The binder covers a patch of bacterial acylphosphatase where a helix lies beside a β-strand, presenting aromatic and aliphatic side chains, some polar groups and a stretch of exposed backbone. The binder is a 123-residue nanobody.

Target sequence: MQIKDNEGGQGGLLKALHIKVAGRVQGVWFRAGTQKAAQDLDLAGWVRNMPDGAVEIHIQGEKTSVDRLLSWCYHGSCGARVDKVDFNETEVDPLLKGFSIRY

Starting binder sequence: QVQLVESGGGLVQAGGSLRLSCTASGRTSGILDVAWFRQAPGKERDRVSAINVFFGPTWYHDSVKGRFTISRDNAKNTVYLQMNSLKPEDTAVYYCAAVVLEPGVRTLKYSYWGQGTQVTVSS

The two are predicted to dock like this:
Amino acid sequence: MQIKDNEGGQGGLLKALHIKVAGRVQGVWFRAGTQKAAQDLDLAGWVRNMPDGAVEIHIQGEKTSVDRLLSWCYHGSCGARVDKVDFNETEVDPLLKGFSIRY
Amino acid sequence: QVQLVESGGGLVQAGGSLRLSCTASGRTSGILDVAWFRQAPGKERDRVSAINVFFGPTWYHDSVKGRFTISRDNAKNTVYLQMNSLKPEDTAVYYCAAVVLEPGVRTLKYSYWGQGTQVTVSS
């Protein structure tokens, strides 16, 4: 997805979210699905499995694209059952490039 | 800040069809997901189907797969539930509910609910 970044005067706002997804979300390709969705939306960040069975995500980029990624998390990958999505705004990390899976 | 109004319920014979409508008003730009729930007397409220504003239909309860179809018309801010091949077990009050992204929200959940519409399926 593309924003109009070749129009420098009125670019989109940058936003960063920390997201926690609970449910049957590990072992169902959730992290890979998150990575693909983030890459398709030109977002930076990372995703990892948590010891409690949840998935943790840091996502940053253009506000509309970040909100779309958040909406994707409510559904998850085909095999997932998402029970709860908690999120909060956080600071953009200017050192992050691309979107990675962390272990 | 979001109001949801259901319509289209009624009395129908087993095997018949009904289409429910859920129209949203107010600050609708933040709606991410709309679902139909139903509650029969003495039972817990169960989700029937859900539709996402970006991805389309995302979920059907096993008891309605192949019989019910959720859809939306964004221009009308309306979500539909087409219910075919109705059974007496489908008798319930049907509720529309929405997940809305708005300032201060930190958890996605169904936070806005309509008042419900009765569906009665007779033998």
């Amino acid at each position: 997805m593309q924003i109009k970044d070749n129009e420098g005067g009125q670019g989109g706002l940058l936003k960063a979210l920390h997201i926690k997804v609970a449910g049957r979300v590990q072992g169902v390709w959730f992290r890979a699905g998150t990575q693909k969705a983030a890459q398709d939306l030109d977002l930076a960040g990372w995703v990892r499995n948590m010891p409690d069975g949840a998935v943790e995500i840091h996502i940053q980029g253009e506000k509309t694209s970040v909100d779309r990624l958040l909406s994707w998390c409510y559904h998850g990958s085909c095999g997932a059952r998402v029970d709860k999505v908690d999120f909060n705004e956080t600071e953009v990390d200017p050192l992050l490039k691309g979107f990675s899976i962390r272990y | 800040q979001v109001q949801l109004v259901e319509s289209g319920g009624g009395l129908v014979q087993a095997g018949g069809s009904l289409r429910l409508s859920c129209t949203a008003s107010g600050r609708t730009s933040g709606i991410l997901d709309v679902a139909w729930f139903r509650q029969a007397p003495g039972k817990e409220r169960d989700r029937v189907s859900a539709i996402n504003v970006f991805f389309g239909p995302t979920w059907y309860h096993d008891s309605v797969k192949g019989r019910f179809t959720i859809s939306r018309d964004n221009a009308k801010n309306t979500v539909y539930l087409q219910m075919n091949s109705l059974k007496p077990e489908d008798t319930a009050v049907y509720y529309c509910a929405a997940v809305v992204l708005e300032p201060g929200v930190r958890t996605l959940k169904y936070s806005y609910w309509g008042q419900g519409t009765q569906v009665t399926v007779s033998s």

All structures and outcomes here are computed predictions, not laboratory measurements. Numbering runs sequentially along each chain, without an antibody scheme, and residues belong to the binder unless assigned to the target.

At the start, CDR2 meets the target helix around Ser71, Trp72 and His75, while CDR3 spans target Leu70, Tyr74 and the strand from Lys84 to Phe87. Each round modifies the parent, the best design so far.

## Round 1: position 58

Adding the Thr58 to Tyr substitution should make predicted binding tighter. Both CDR2 side chains rest against target His75, but the aromatic ring plausibly offers it a broader face. Although Phe55 loses its contact with that histidine, the variant becomes the parent.

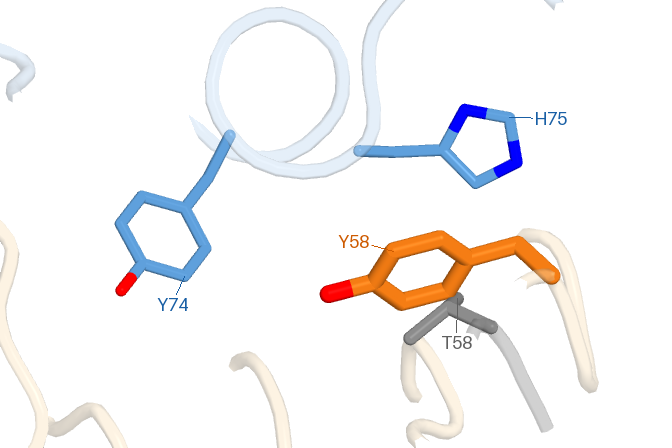
Thr58 to Tyr beside target Tyr74 and His75, with the old side chain gray, the new one orange and target residues blue. Throughout, dashed lines are the polar contacts of just the one model drawn; a bond that most other predictions lack is treated as absent in the text.

## Round 2: position 101

The modelled interface after Leu101 to Thr is plausibly less stable. In CDR3, leucine lies against target Asp67, Leu70 and Phe87, whereas the shorter, more polar threonine only grazes Phe87. Asn52 also loses contact with target His75. Leu101 stays.

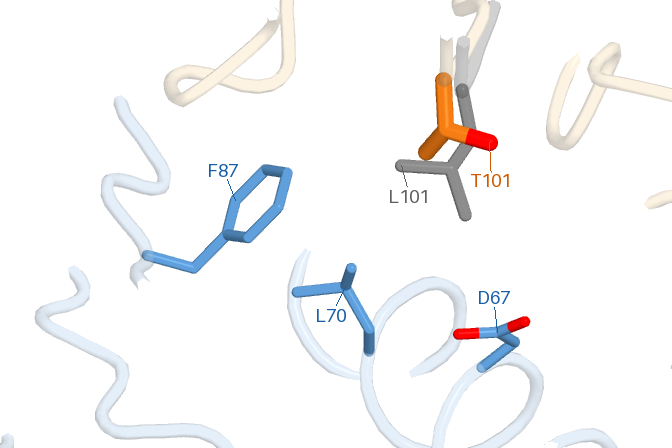
Leu101 to Thr, with target Asp67, Leu70 and Phe87.

## Round 3: position 55

As far as predicted binding goes, Phe55 to Ala is detrimental. The CDR2 ring leans on target Trp72, while alanine merely brushes target His75. Losing the aromatic contact probably explains the cost, and Phe55 is kept.

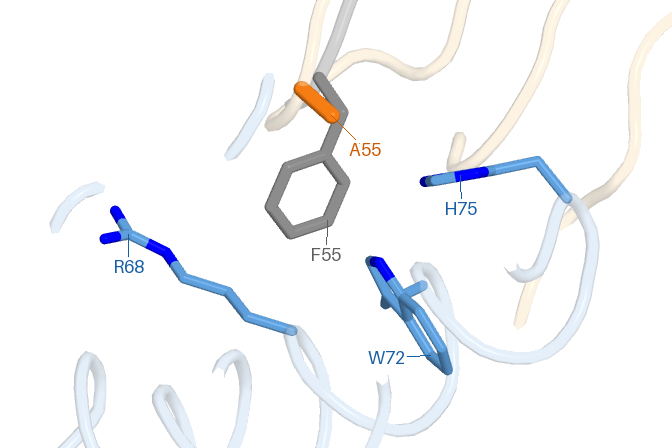
Phe55 to Ala, with target Arg68, Trp72 and His75.

## Round 4: position 58

Introducing Tyr58 to Phe decreases predicted affinity. The ring still meets target His75, but Asp33 leaves target Tyr74 and Asn52 loses its hydrogen bond to the target's Ser71 backbone. The hydroxyl may help indirectly to position the loops, and Tyr58 remains.

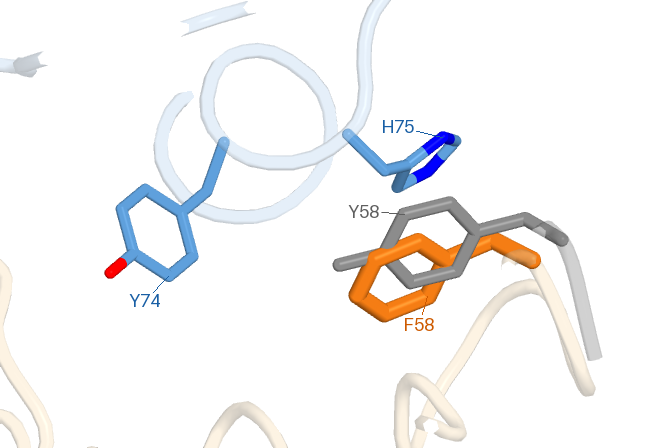
Tyr58 to Phe, with target Tyr74 and His75.

## Round 5: position 105

Applied to the parent, Val105 to Phe is predicted to be detrimental to binding. Valine in CDR3 sits against target Phe87, which the larger ring hardly touches. A compact side chain seems to fit better, and the parent is unchanged.

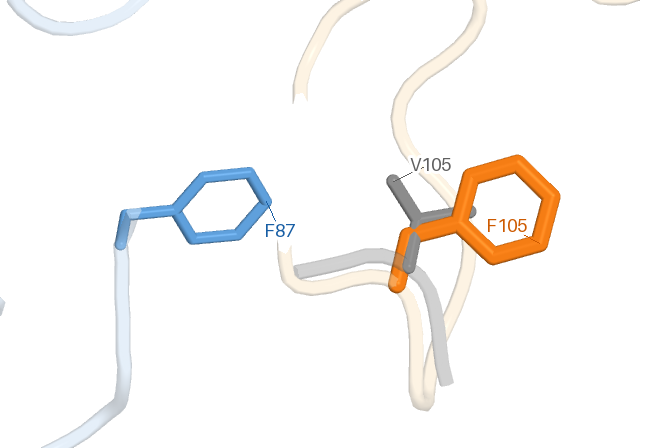
Val105 to Phe, with target Phe87.

## Round 6: position 52

Changing Asn52 to Tyr should make predicted binding much weaker. This CDR2 asparagine hydrogen-bonds to both backbone and side chain of target Ser71 and touches target His75. With tyrosine, no reliable bound arrangement emerges, perhaps because the ring cannot fit this close polar site. Asn52 stays.

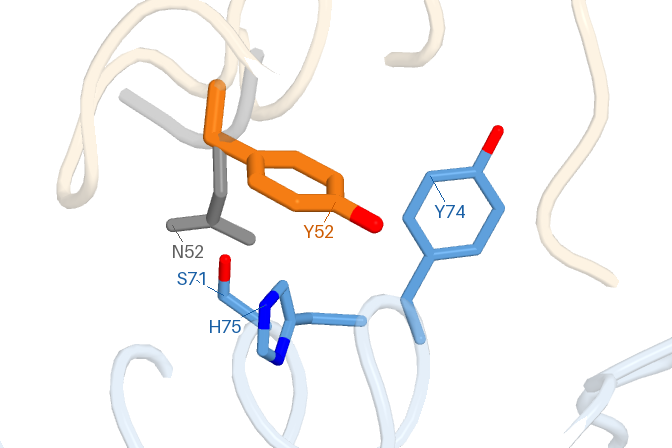
Asn52 to Tyr, with target Ser71, Tyr74 and His75.

## Round 7: position 34

The modelled interface after Val34 to Ile is plausibly as stable as before. Neither CDR1 side chain makes lasting contact with the target, consistent with the lack of effect. The parent keeps valine.

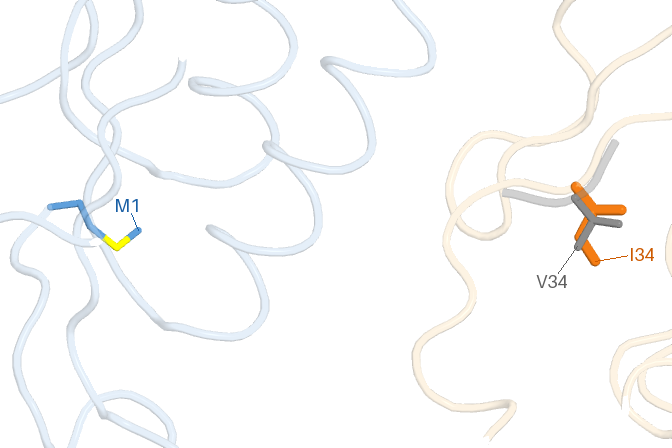
Val34 to Ile, with target Met1.

## Round 8: position 108

For predicted binding, Leu108 to Phe is strongly detrimental. Leucine in CDR3 nestles among target Leu70, Tyr74, Val85 and Phe87, and its backbone hydrogen-bonds to that of Val85. The variant cannot be placed with confidence, suggesting that this hydrophobic hollow is selective about shape. Leu108 is retained.

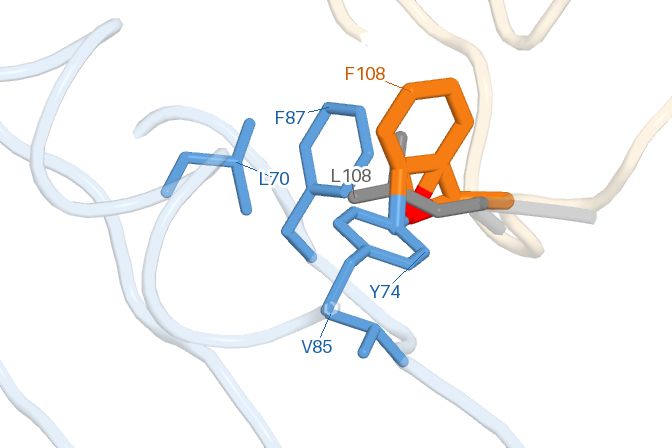
Leu108 to Phe, with target Leu70, Tyr74, Val85 and Phe87.

## Round 9: positions 33, 105 and 110

Introducing Asp33 to Gln, Val105 to Ile and Tyr110 to Leu greatly increases predicted affinity. In CDR1, Gln33 keeps aspartate's contact with target Tyr74 and adds a hydrogen bond to the target's Ser71 backbone. In CDR3, Ile105 meets target Phe87 as valine does, while Leu110 only skims target Tyr74, where tyrosine makes fuller contact.

Elsewhere, the Leu32 backbone gains a hydrogen bond to target Ser71, Asn52 gains one to target His75, and Phe54 reaches target Leu41. Target Ser71 loses its contact with Phe54 and its backbone bond to Asn52. No single substitution can take the credit, and all three enter the parent.

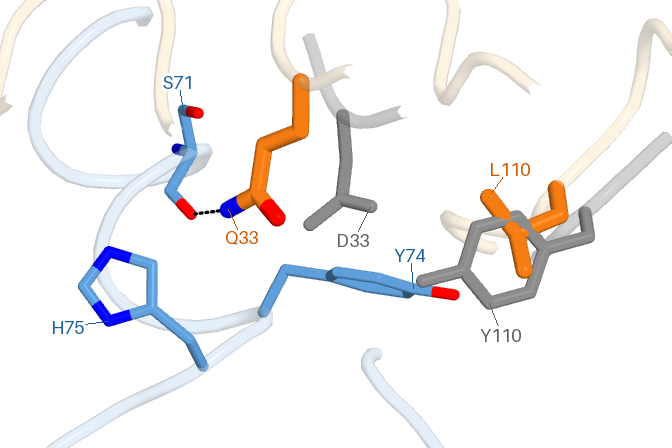
Asp33 to Gln and Tyr110 to Leu, with target Ser71, Tyr74 and His75.

## Round 10: position 110

Applied to this parent, Leu110 to Phe is predicted to be neutral for binding. The ring restores fuller contact with target Tyr74, but that contact appears to be worth little from this position. Leu110 stays.

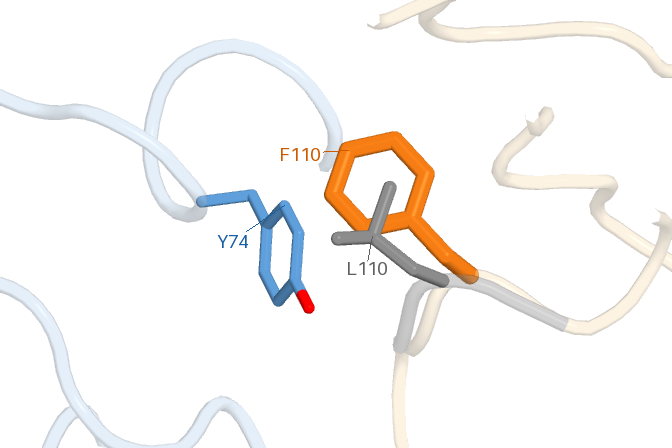
Leu110 to Phe, with target Tyr74.

## Round 11: positions 32, 105 and 108

Adding Leu32 to His, Ile105 to Thr and Leu108 to Val should make predicted binding far weaker. In the parent, these residues respectively meet target Ser71, target Phe87 and the hydrophobic hollow. The variant has no dependable placement and is dropped. Valine may underfill the hollow, but its effect cannot be separated from the two more polar substitutions.

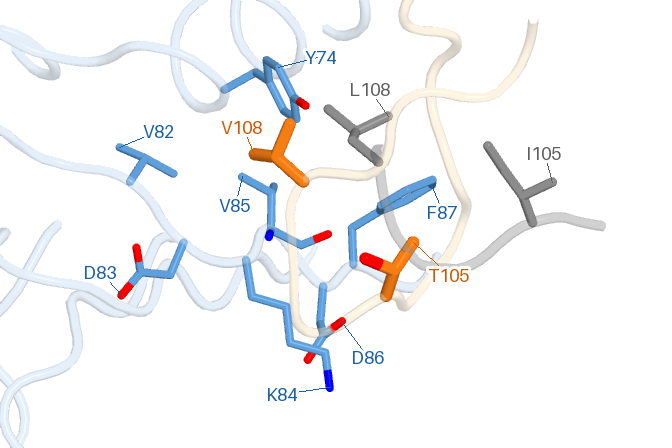
Leu108 to Val and Ile105 to Thr laid onto the parent's pose, with target Tyr74 and Val82 through Phe87.

## Round 12: positions 32, 55 and 58

The modelled interface after Leu32 to Phe, Phe55 to Ile and Tyr58 to Lys is plausibly much less stable. The original residues touch target Ser71, Trp72 and His75 respectively, while the variant's position is uncertain. Removing two CDR2 rings could contribute, as could added bulk in CDR1. The parent stands.

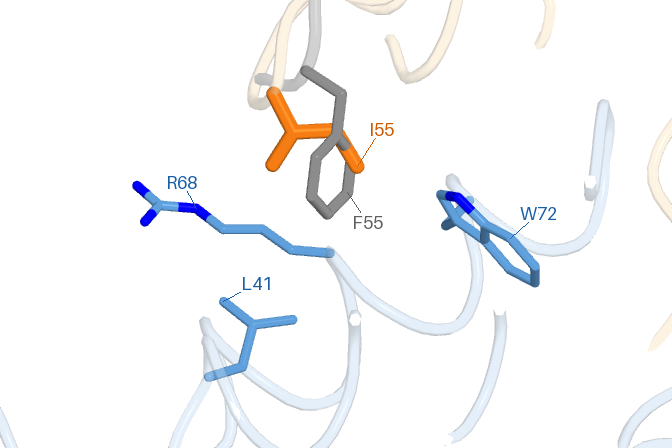
Phe55 to Ile laid onto the parent's pose, with target Leu41, Arg68 and Trp72.

## Round 13: position 33

As far as predicted binding goes, Gln33 to Ile is beneficial. Isoleucine stays against target Tyr74 but gives up the hydrogen bond to the target's Ser71 backbone, which Asn52 regains. The Leu32 backbone also loses its bond to that serine. A nonpolar surface may suit the tyrosine ring better, and Ile33 joins the parent.

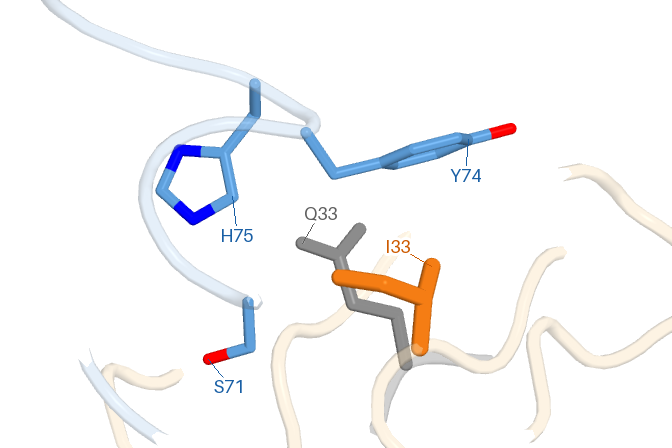
Gln33 to Ile, with target Ser71, Tyr74 and His75.

## Round 14: positions 101, 106 and 108

Introducing Leu101 to Phe, Arg106 to Tyr and Leu108 to Pro sharply decreases predicted affinity. In the parent, both leucines cover target Leu70 and Phe87, and the backbones of Arg106 and Leu108 pair with the target strand. The variant finds no convincing pose and is set aside. Proline lacks an amide hydrogen and could disrupt that pairing, though it is not tested alone.

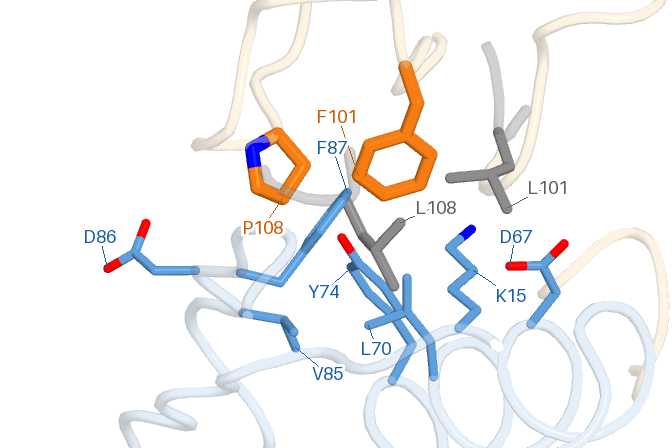
Leu108 to Pro and Leu101 to Phe, with target residues including Leu70, Tyr74, Val85 and Phe87.

## Round 15: position 54

Applied to the parent, Phe54 to Glu is predicted to be highly detrimental to binding. Glutamate keeps this CDR2 contact with target Arg68 and adds a salt bridge. Phe55 also gains contact with target His75, and Arg106 hydrogen-bonds to target Asn88. However, Leu101 comes away from target Asp67 and Leu70, and the new interactions apparently cannot repay the lost nonpolar contact. Phe54 remains.

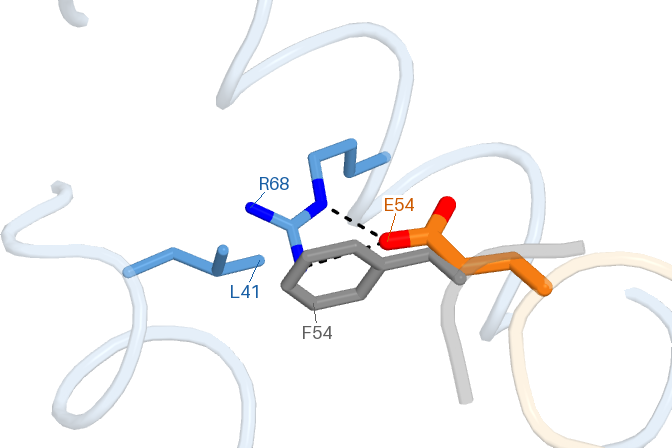
Phe54 to Glu, with target Leu41 and Arg68.

## Round 16: position 105

Returning Ile105 to Val should make predicted binding essentially no different. Both branched side chains rest on target Phe87, which suggests that the gain in round 9 owes little to this position. The parent keeps isoleucine.

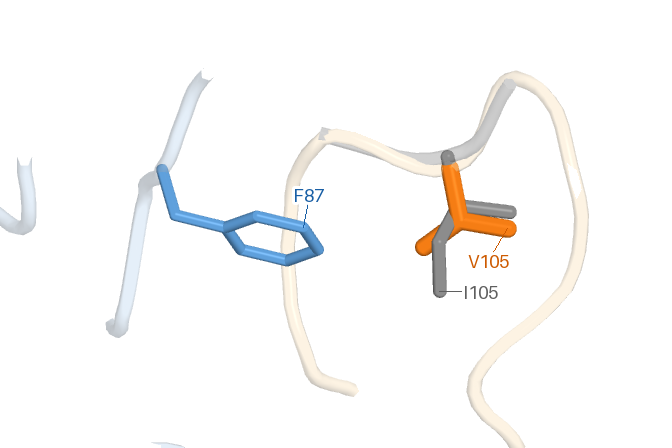
Ile105 to Val, with target Phe87.

## Round 17: position 108

The modelled interface after Leu108 to Ser is plausibly far less stable. Serine touches target Tyr74 and hydrogen-bonds to it through the binder backbone. It loses leucine's contacts with target Leu70, Val85 and Phe87, including the backbone bond to Val85. It is probably too small and polar for the hollow, so Leu108 stays.

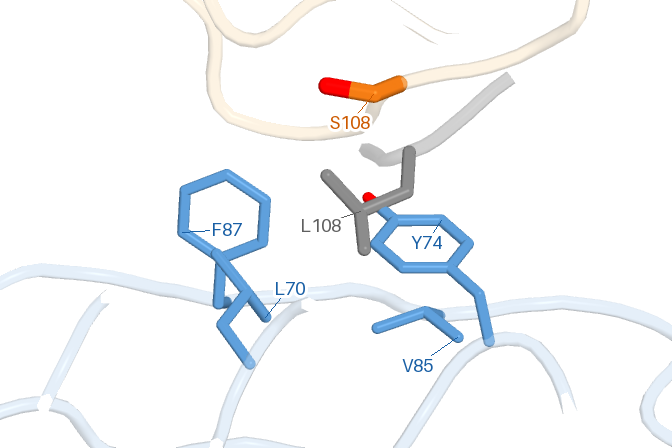
Leu108 to Ser, with target Leu70, Tyr74, Val85 and Phe87.

## The resulting design

The best design is the parent from round 13, predicted to bind far better than the start. It carries Asp33 to Ile, Thr58 to Tyr, Val105 to Ile and Tyr110 to Leu, and its interface is modelled with confidence.

Final binder sequence: QVQLVESGGGLVQAGGSLRLSCTASGRTSGILIVAWFRQAPGKERDRVSAINVFFGPYWYHDSVKGRFTISRDNAKNTVYLQMNSLKPEDTAVYYCAAVVLEPGIRTLKLSYWGQGTQVTVSS

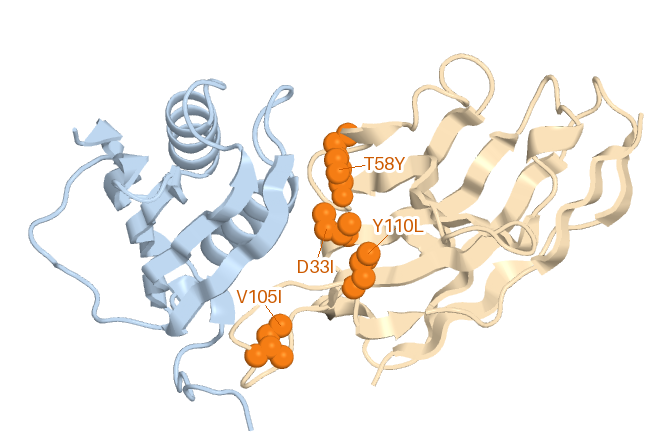
The final complex, with the target pale blue, the binder pale orange and side chains that differ from the start as orange spheres.

Between the target's helix and strand, the predictions favor aliphatic side chains of the right size. Leu108 fills the hollow, Leu101 covers target Leu70 and Phe87, and either valine or isoleucine serves at 105. The favored designs also keep the backbones of 106 and 108 paired with the target strand.

Along the helix, they favor Ile33 against target Tyr74 and a small, hydrogen-bonding Asn52 at target Ser71. Aromatic Phe54, Phe55 and Tyr58 meet target Arg68, Trp72 and His75 respectively. Positions 34 and 110 tolerate the single substitutions tried.

The predictions argue against large rings at 52, 105 or 108, small polar residues at 101 or 108, and removing the ring at 55 or the hydroxyl at 58. They also disfavor glutamate at 54, even though it forms a salt bridge.